The target is a four helix bundle protein.

Target sequence: MNLGEKVWQVVNKWNYFSKDTVGKQLVRAADSISANLSEGFGRFHFKENKQFCYYSRGSLYETKTWLQKAHNRGLITNKDYSALQNNIETIAIKLNKYINTIGKK

Starting binder sequence: DDHDDDDDEEGVARAVRILAAALAELKAKLEKAGVDPKAAAARLQVLSRAVEKLVREFDDDDDPERLFRRVERIAEHFEDEFEDMIELMREL

Co-folded model of the target and the binder:
């Protein structure tokens, strides 16, 4: 259910070369989604909060790209890839909903 | 308590009680969800300041019921925002 933990568990099984290349990028991108949201939530002004939500959305798309690369390189099973991509789509929907709620009167 | 001759002070006092209740409820939700306390405090301060502005702008001629309904509406919006953030963070 938690994307960051699922990505961590998947990457943690890879050999060193894959961890040190694709794994680094994928874990960093996935963890940046929540890190950016947390930073934005701590901002007093809702426009600053929204800006960090836009950064988070960028990290979400980066995570999607690295998952596609990992899958194309045989690092993720079809089953795990489909599940992670579905999680990403759920997050995109909820992220856009949250963005629209921030500062709404 | 029905003190008609105290309407202005009763209206402001009631608005403050509504704010306090909303802050306590929202703080509890954020703590249960594991949100960083500094981030939570920053967001709750935004709510407090919005209500403080309404109270400062409250005119003696205004209907006190209108004031506390506006405070409730602001609090409800923050609750919706926080719920959306919490649901999102559960996925991450």
């Amino acid at each position: 259910m938690n994307l960051g933990e699922k990505v961590w568990q998947v990457v943690n099984k890879w050999n060193y070369f894959s961890k040190d290349t694709v794994g680094k990028q994928l874990v960093r991108a996935a963890d940046s989604i929540s890190a950016n949201l947390s930073e934005g939530f701590g901002r007093f002004h809702f426009k600053e909060n929204k800006q960090f939500c836009y950064y988070s959305r960028g990290s979400l798309y980066e995570t999607k790209t690295w998952l596609q690369k990992a899958h194309n390189r045989g690092l993720i099973t079809n089953k795990d890839y489909s599940a992670l991509q579905n999680n990403i789509e759920t997050i995109a929907i909820k992220l856009n909903k949250y963005i629209n709620t921030i500062g709404k009167k | 308590d029905d003190h008609d001759d105290d309407d202005d002070e009763e209206g402001v006092a009631r608005a403050v009680r509504i704010l306090a209740a909303a802050l306590a409820e929202l703080k509890a939700k954020l703590e249960k969800a594991g949100v960083d306390p500094k981030a939570a405090a920053a967001r709750l301060q935004v709510l407090s300041r919005a209500v403080e502005k309404l109270v400062r702008e409250f005119d003696d001629d205004d209907d006190p019921e209108r004031l506390f309904r506006r405070v409730e509406r602001i609090a409800e919006h923050f609750e919706d925002e926080f719920e959306d953030m919490i649901e999102l963070m559960r996925e991450l």

All structures and binding outcomes described here come from prediction, and none has been measured.

## Variant 1: four positions

The starting binder, our first reference, receives Leu30→Phe/Gln45→Leu/Phe82→Tyr/Glu91→Arg. Its Leu30 and Phe82 rest against target Phe41, Gln45 touches target Phe44, and Glu91 forms a salt bridge with target Lys94.

The variant ranks worse. Phe30 and Leu45 keep their partners, but Tyr82 only grazes target Phe41, and Arg91 puts a positive charge beside target Lys94. Repulsion is a plausible cost, even though binder Glu87 now pairs with that lysine, but the mutations cannot be judged separately.

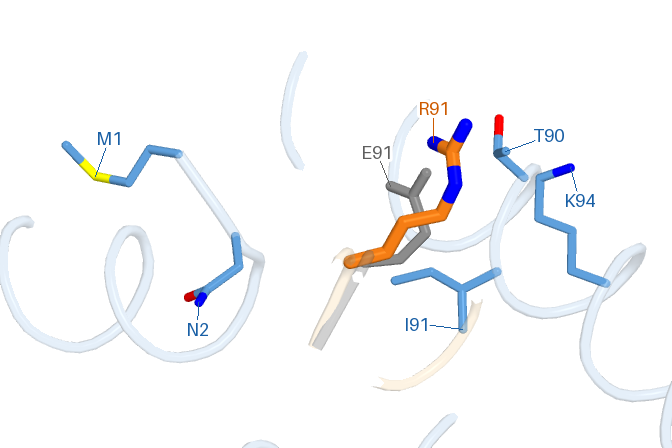
Glu91→Arg near target Thr90, Ile91 and Lys94, with the old side chain gray, the new one orange and target residues blue. Dashes in these pictures mark polar contacts in a single prediction; the text counts only contacts that most of the models share.

## Variant 2: four positions

Next comes Leu30→Ala/Ala40→Lys/Phe82→Leu/Asp84→Glu. Binder Leu30, Phe82 and, faintly, Ala40 touch target Phe41. Asp84 lies against target Lys97 and Tyr98, with a salt bridge to the lysine and a hydrogen bond to Thr101.

The result is a predicted loss. Ala30 and Lys40 make no lasting target contact, while Leu82 still reaches Phe41. Glu84 keeps the salt bridge but drops the hydrogen bond. Thinner nonpolar cover for target Phe41 may contribute.

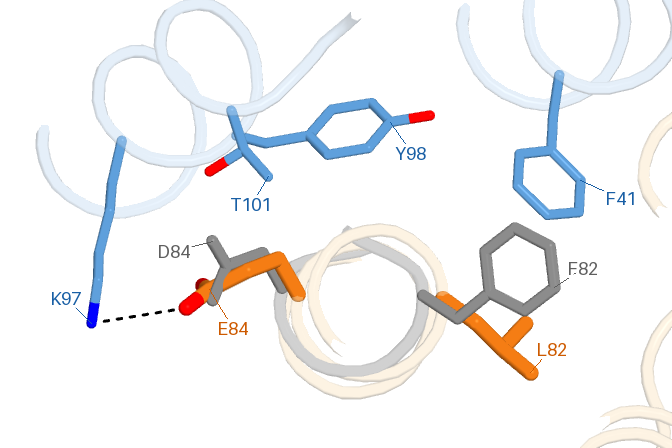
Asp84→Glu and Phe82→Leu with target Phe41, Lys97, Tyr98 and Thr101.

## Variant 3: position 92

Leu92→Gln changes the binder's last residue, which nestles against target Ile33, Ser34 and Ile91 and hydrogen-bonds through its backbone to Asn2.

This variant is predicted to bind far worse. Gln92 stays near target Ile33 and Ser34 and makes backbone hydrogen bonds with Leu3 and Gly4, but loses Ile91. A polar amide is probably a poor substitute for leucine between two isoleucines.

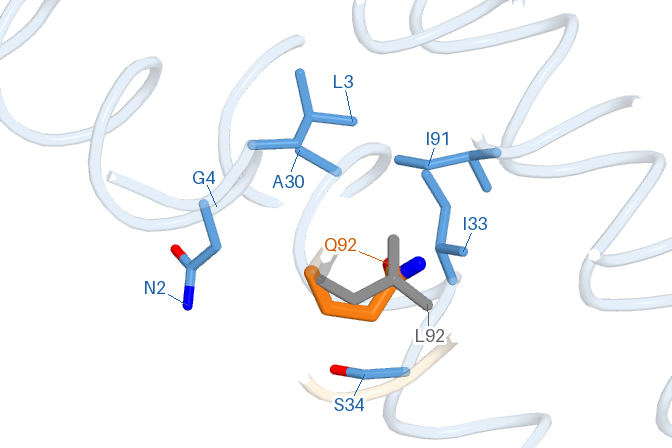
Leu92→Gln with target Leu3, Gly4, Ile33, Ser34 and Ile91.

## Variant 4: position 30

Leu30→Ile alters the first-helix residue that leans on target Phe41.

The variant is inferior by the score. Ile30 no longer holds that contact. Isoleucine is as large and as nonpolar as leucine, but branches nearer the backbone, so shape is the likely issue.

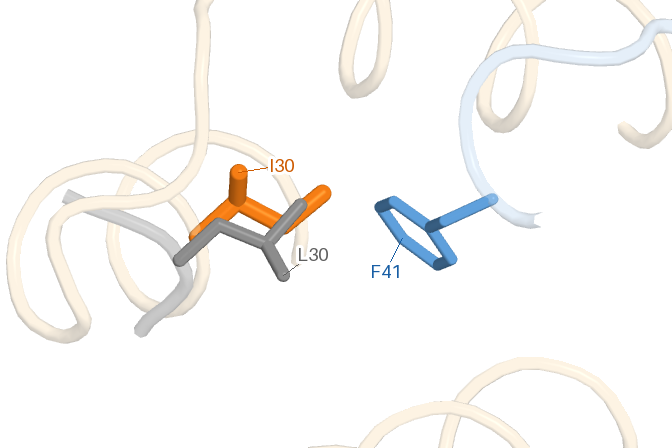
Leu30→Ile beside target Phe41.

## Variant 5: position 77

His77→Gln replaces a third-helix residue that touches target Thr101 and Lys104 and hydrogen-bonds to their backbones.

The mutation is predicted to be neutral. Gln77 lies along target Lys104 and Lys105 without those bonds, which suggests that they add little at this loop end of the target.

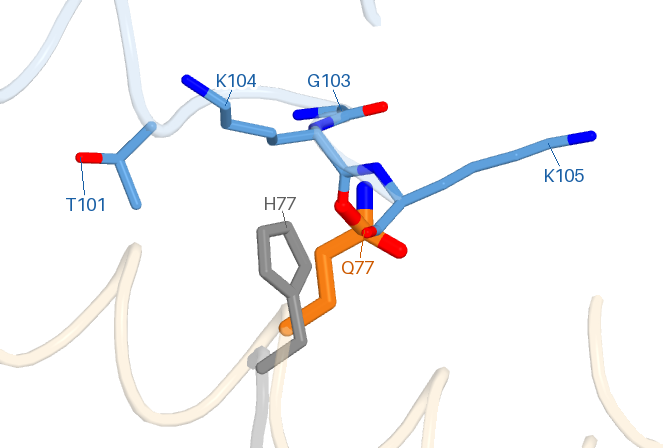
His77→Gln with target Thr101, Lys104 and Lys105.

## Variant 6: position 85

Met85→Tyr changes a third-helix residue in contact with the aromatic rings of target Phe41 and Tyr98.

The predicted gain is large, and this variant becomes the reference. Tyr85 keeps both partners and also reaches target Leu37. A broad, rigid ring probably fills this hydrophobic patch more completely than a slender, flexible methionine. As the only mutation, it can take the credit.

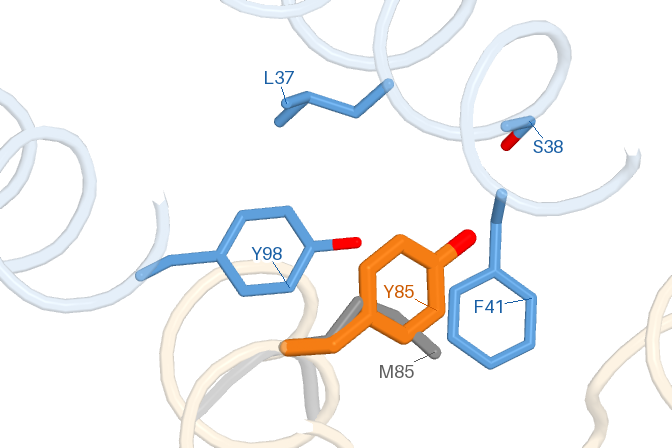
Met85→Tyr with target Leu37, Ser38, Phe41 and Tyr98.

## Variant 7: position 88

Leu88→Val shortens a binder side chain that sits among target Leu37, Lys94, Leu95 and Tyr98.

The ranking is about the same, so Leu88 stays. Val88 loses Tyr98 but keeps the other partners, while binder Glu87 gains a salt bridge to target Lys94. The remaining nonpolar contact may suffice, or the gain may offset the loss.

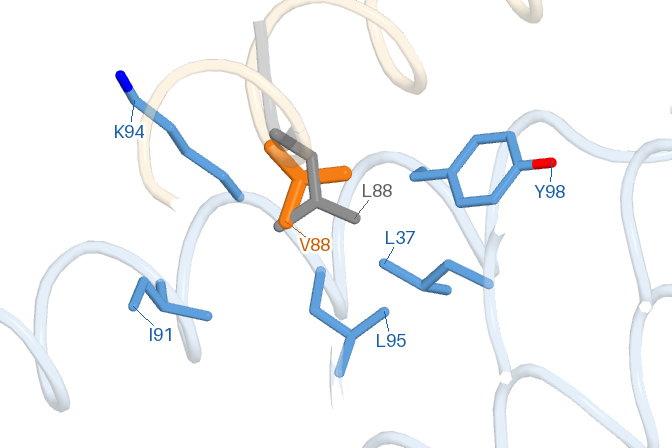
Leu88→Val with target Leu37, Lys94, Leu95 and Tyr98.

## Variant 8: position 84

Asp84→Val removes the binder carboxylate that pairs with target Lys97 and hydrogen-bonds to Thr101.

The predicted effect is negligible, and the mutation is not kept. Val84 rests against target Lys97, Tyr98 and Thr101 without either polar interaction. Salt bridges compete with water, so this one may be worth no more than the nonpolar contact replacing it.

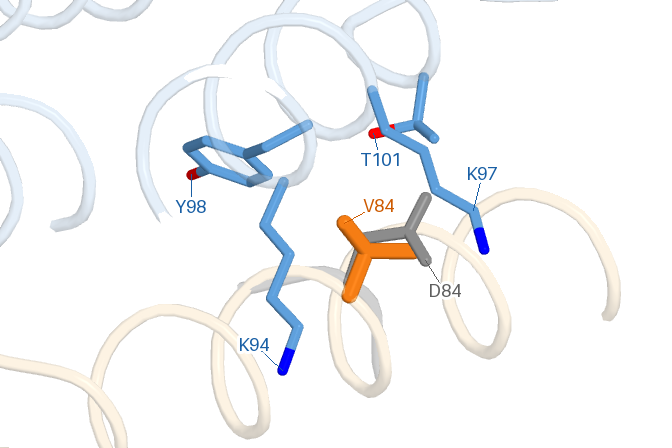
Asp84→Val with target Lys97, Tyr98 and Thr101.

## Variant 9: four positions

This variant carries Leu30→Ile/Ala42→Lys/His77→Pro/Leu92→Arg. In the reference, Leu30 meets target Phe41, Ala42 meets Gly42, and His77 bonds to the backbone of Lys104 and Lys105. Leu92 touches target Leu3, Ile33, Ser34 and Ile91.

It ranks far worse. Lys42 keeps its contact, but Ile30 loses its partner, Pro77 hardly reaches the target, and Arg92 leaves the hydrophobic patch and just brushes target Asn2. Losing Leu92 or Leu30 was already costly alone, and proline may also disturb the third helix.

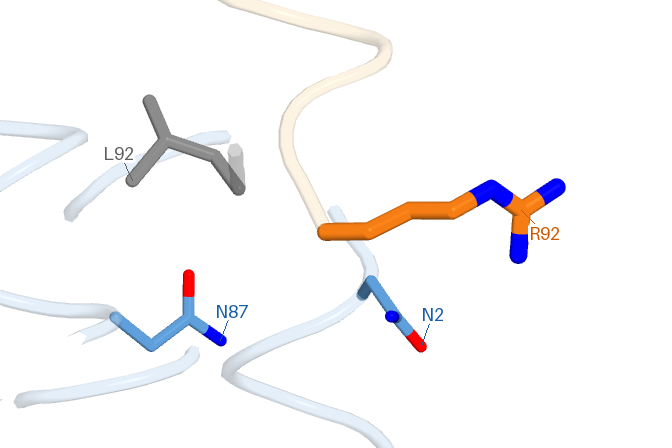
Leu92→Arg near target Asn2 and Asn87, with the old binder laid onto the new pose.

## Variant 10: position 46

Val46→Arg lengthens a second-helix residue that touches target Phe44 and Phe46.

The variant ranks level with the reference, which stands. Arg46 keeps both rings as neighbours and hydrogen-bonds to the backbone of target Phe44. Nearby, binder Ala40 gains contact with target Phe41 while Val35 and Arg43 lose it, so the changes may cancel.

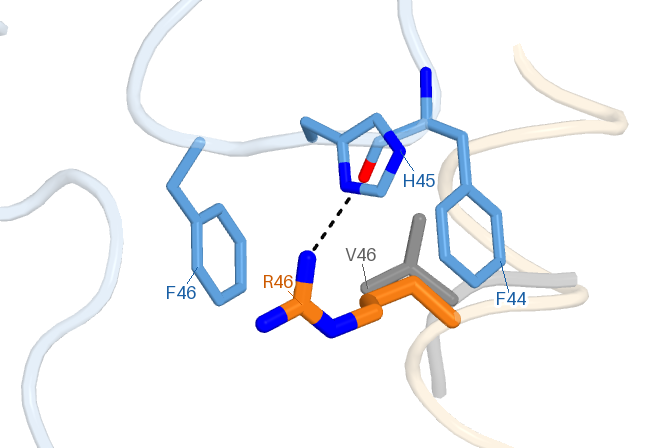
Val46→Arg with target Phe44, His45 and Phe46.

## Variant 11: four positions

The mutations are Arg43→Trp/Asp84→Asn/Tyr85→Trp/Glu91→Arg. Binder Arg43 touches target Phe41 and Phe46 and bonds to the backbone of the loop between them. Tyr85 spans target Leu37, Phe41 and Tyr98, while Asp84 and Glu91 pair with target Lys97 and Lys94.

Together they are predicted to be deleterious. Trp43 lacks the loop hydrogen bonds, Trp85 misses target Leu37, and both salt bridges go, with Arg91 facing a like charge. No single cause is isolated, but the larger ring at 85 brings no added reach here.

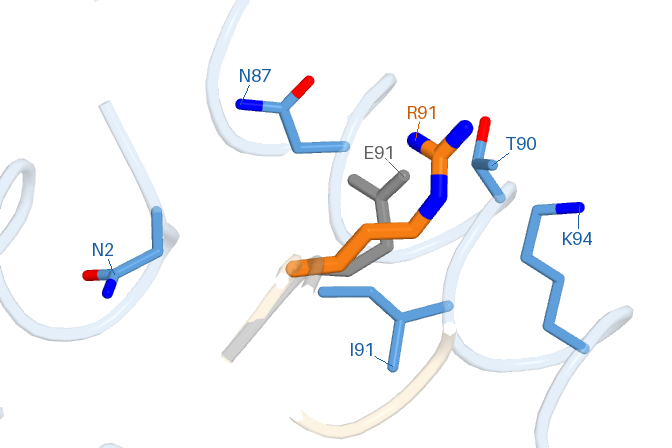
Glu91→Arg with target Thr90, Ile91 and Lys94.

## Variant 12: four positions

Glu81→Tyr/Tyr85→Arg/Leu88→Lys/Leu92→Phe rewrites the binder's final stretch. Glu81 touches target Tyr98 and Ile102, Tyr85 and Leu88 share target Leu37 and Tyr98, and Leu92 sits by target Ile33 and Ile91.

The variant is far inferior by the score. Its placement on the target is too uncertain for contacts to be read. Putting positive charges at 85 and 88, against a largely hydrophobic surface, is a reasonable suspect.

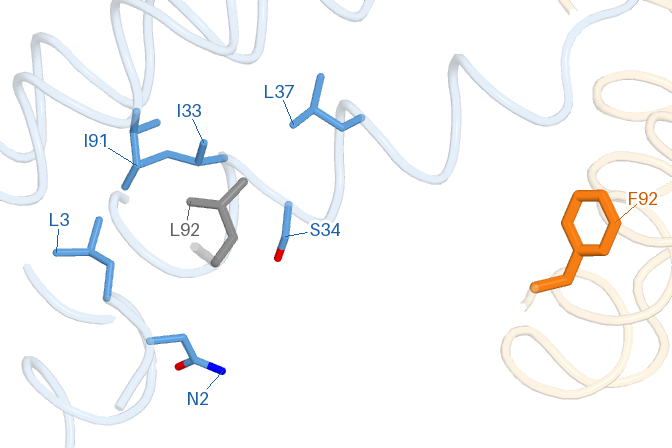
Leu92→Phe with target Leu3, Ile33, Leu37 and Ile91, the variant laid onto the earlier design's pose.

## Variant 13: position 45

Gln45→Asn trims a second-helix side chain lying against target Phe44.

Predicted binding is essentially unchanged, and Gln45 stays. The shorter Asn45 only skims the ring, so this contact seems to contribute little.

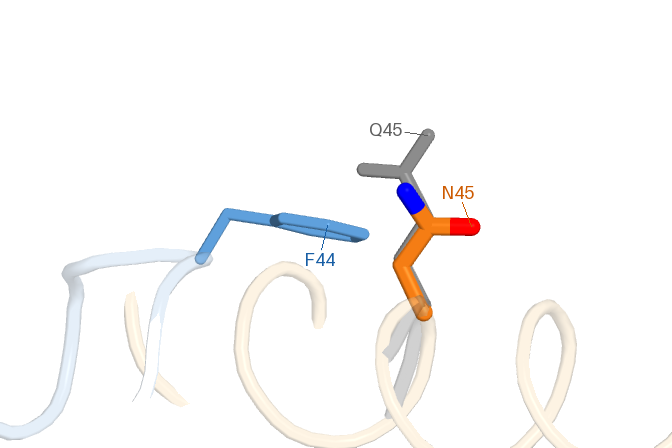
Gln45→Asn beside target Phe44.

## Variant 14: position 81

Glu81→Ile makes a charged binder residue nonpolar where it meets target Tyr98 and Ile102.

The score shows neither gain nor loss, so the reference is retained. Ile81 keeps target Ile102 and trades Tyr98 for Phe46 and Thr101. The position appears to tolerate either kind of side chain.

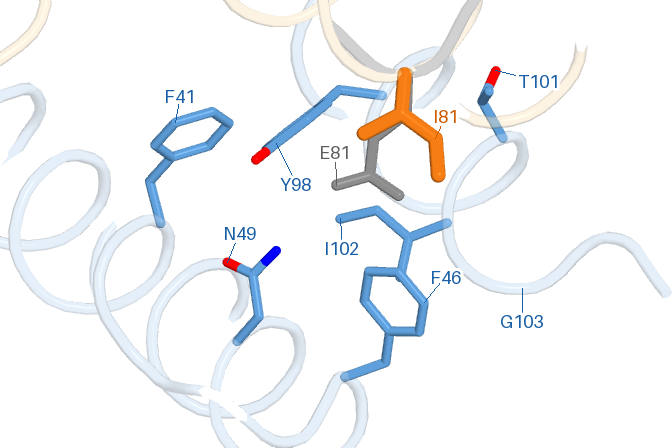
Glu81→Ile with target Phe46, Tyr98, Thr101 and Ile102.

## Variant 15: four positions

Here the binder takes Arg43→Glu/Val46→Phe/Glu81→Lys/Glu87→Lys. Arg43 and Val46 engage the target stretch from Phe41 to Phe46, Glu81 touches target Tyr98 and Ile102, and Glu87 lies at the fringe of target Lys94.

A large predicted loss follows. Glu43 and the binder's new Phe46 shift toward target Gly42, and target Phe46 loses them and binder Phe78 as partners. Lys81 gives up target Ile102, and Lys87 stays marginal. The altered loop fit may matter, as may adding lysines opposite a lysine-rich helix.

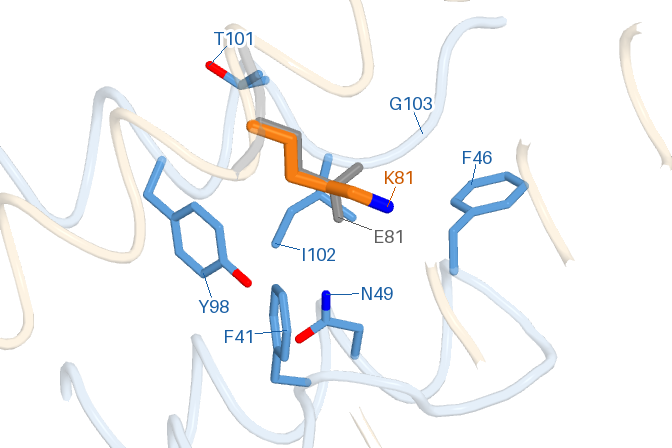
Glu81→Lys with target Phe46, Tyr98, Thr101 and Ile102.

## Variant 16: four positions

Arg43→Lys/Asp80→Pro/Phe82→Tyr/Leu92→Phe comes next. Binder Arg43 bonds to the target's loop backbone, Asp80 grazes target Thr101, Phe82 contacts target Phe41, and Leu92 occupies the patch around target Ile33.

The combination is predicted to bind much worse. Lys43 loses the hydrogen bonds, Pro80 and Tyr82 keep similar contacts, and Phe92 exchanges target Leu3 for Leu37. These shifts hardly explain so large a drop; strain from a proline within the third helix is one possibility.

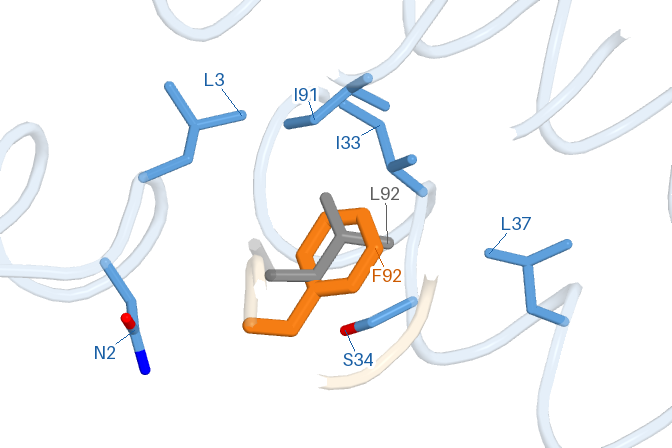
Leu92→Phe with target Leu3, Ile33, Ser34, Leu37 and Ile91.

## Variant 17: four positions

The set is Ala40→Pro/Arg43→Tyr/Glu81→Arg/Glu91→Arg. Binder Ala40 brushes target Phe41, Arg43 holds the loop beyond it, Glu81 meets target Tyr98 and Ile102, and Glu91 pairs with target Lys94.

It ranks far below the reference, and the prediction finds no reliable binding arrangement. Two acid-to-arginine swaps facing a positively charged helix could be responsible, as could the helix proline or the loss of binder Arg43.

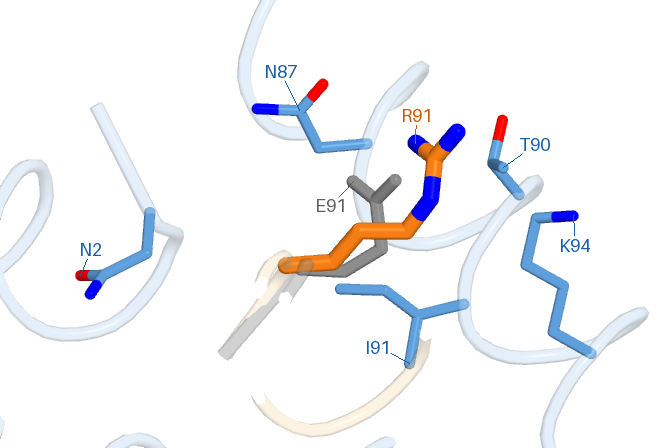
Glu91→Arg with target Thr90, Ile91 and Lys94.

## Variant 18: four positions

This variant combines Val46→Gln/His77→Asn/Asp80→Glu/Asp84→Ser. Binder Val46 touches target Phe44 and Phe46, His77 bonds to the backbone of target Lys104 and Lys105, Asp80 scarcely reaches target Thr101, and Asp84 pairs with target Lys97.

It is superior by the score and becomes the reference, with all four mutations carried forward. Gln46 keeps both rings and bonds to the backbone of target Phe44, while Asn77 retains a bond to the Lys104 backbone. The longer Glu80 reaches target Thr101 and forms a salt bridge with Lys104. Ser84 gives up target Lys97 but bonds to the backbone of Tyr98. The new salt bridge is an appealing explanation, though no variant tests it alone.

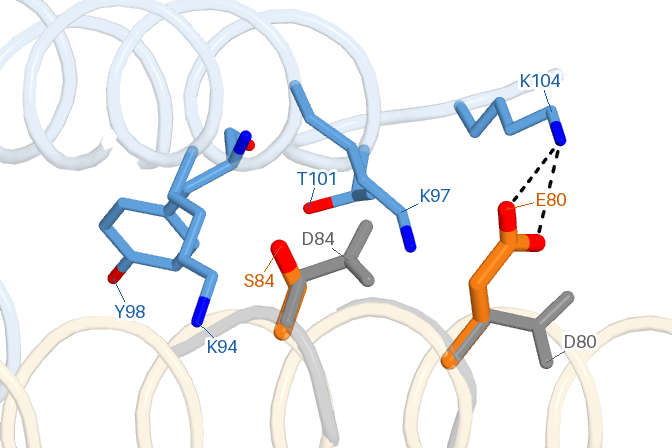
Asp84→Ser and Asp80→Glu with target Lys97, Tyr98, Thr101 and Lys104.

## Variant 19: position 1

Asp1→His changes the binder's first residue, which has no persistent contact with the target.

The mutation is predicted to make no real difference and is not kept. His1 also stays clear of the target. A salt bridge between binder Glu87 and target Lys94 disappears, which the local contacts do not explain.

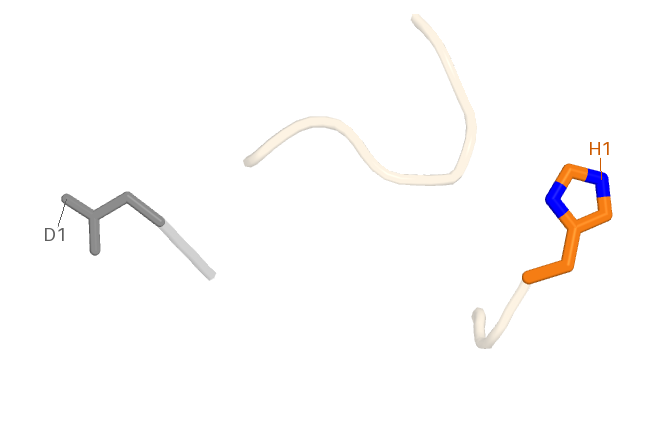
Asp1→His, with the old binder laid onto the new pose and no target residue close enough to draw.

## What the target favors

The best design is variant 18, carrying Val46→Gln/His77→Asn/Asp80→Glu/Asp84→Ser/Met85→Tyr. It ranks far better than the start, and its interface is predicted with confidence.

Final binder sequence: DDHDDDDDEEGVARAVRILAAALAELKAKLEKAGVDPKAAAARLQQLSRAVEKLVREFDDDDDPERLFRRVERIAENFEEEFESYIELMREL

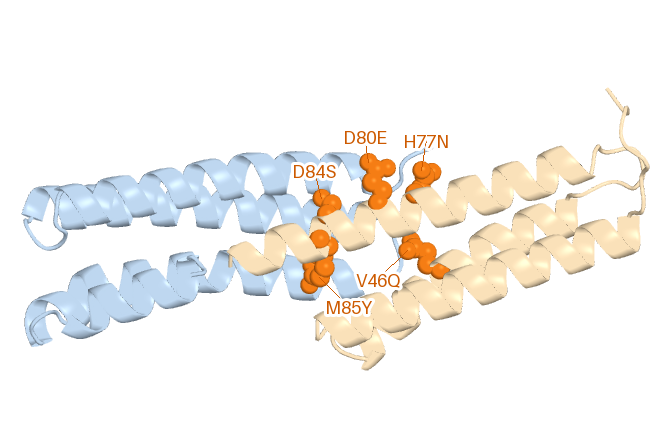
The final complex, with the target pale blue, the binder pale orange and side chains that differ from the start as orange spheres.

The predictions favor well-fitted contacts along the target's hydrophobic face. Tyrosine at binder position 85, spanning target Leu37, Phe41 and Tyr98, gives the clearest gain. Leucine is preferred at 92, against target Ile33 and Ile91, and at 30, against target Phe41. Position 88 accepts leucine or valine, and Phe82 and Met89 complete the nonpolar surface.

Around this core, the favored design has Glu80 facing target Lys104, Glu87 and Glu91 facing target Lys94, and Arg43 and Gln46 bonding to the target backbone at Phe41 and Phe44. Their individual worth is uncertain, and binder positions 45, 46, 77, 81 and 84 each tolerate a substitution.

The predictions disfavor glutamine at 92 and isoleucine at 30. On weaker evidence, from combined mutations, they also argue against replacing binder Arg43, putting prolines in helices, placing charges in the hydrophobic core, and setting positive side chains opposite the target's lysines.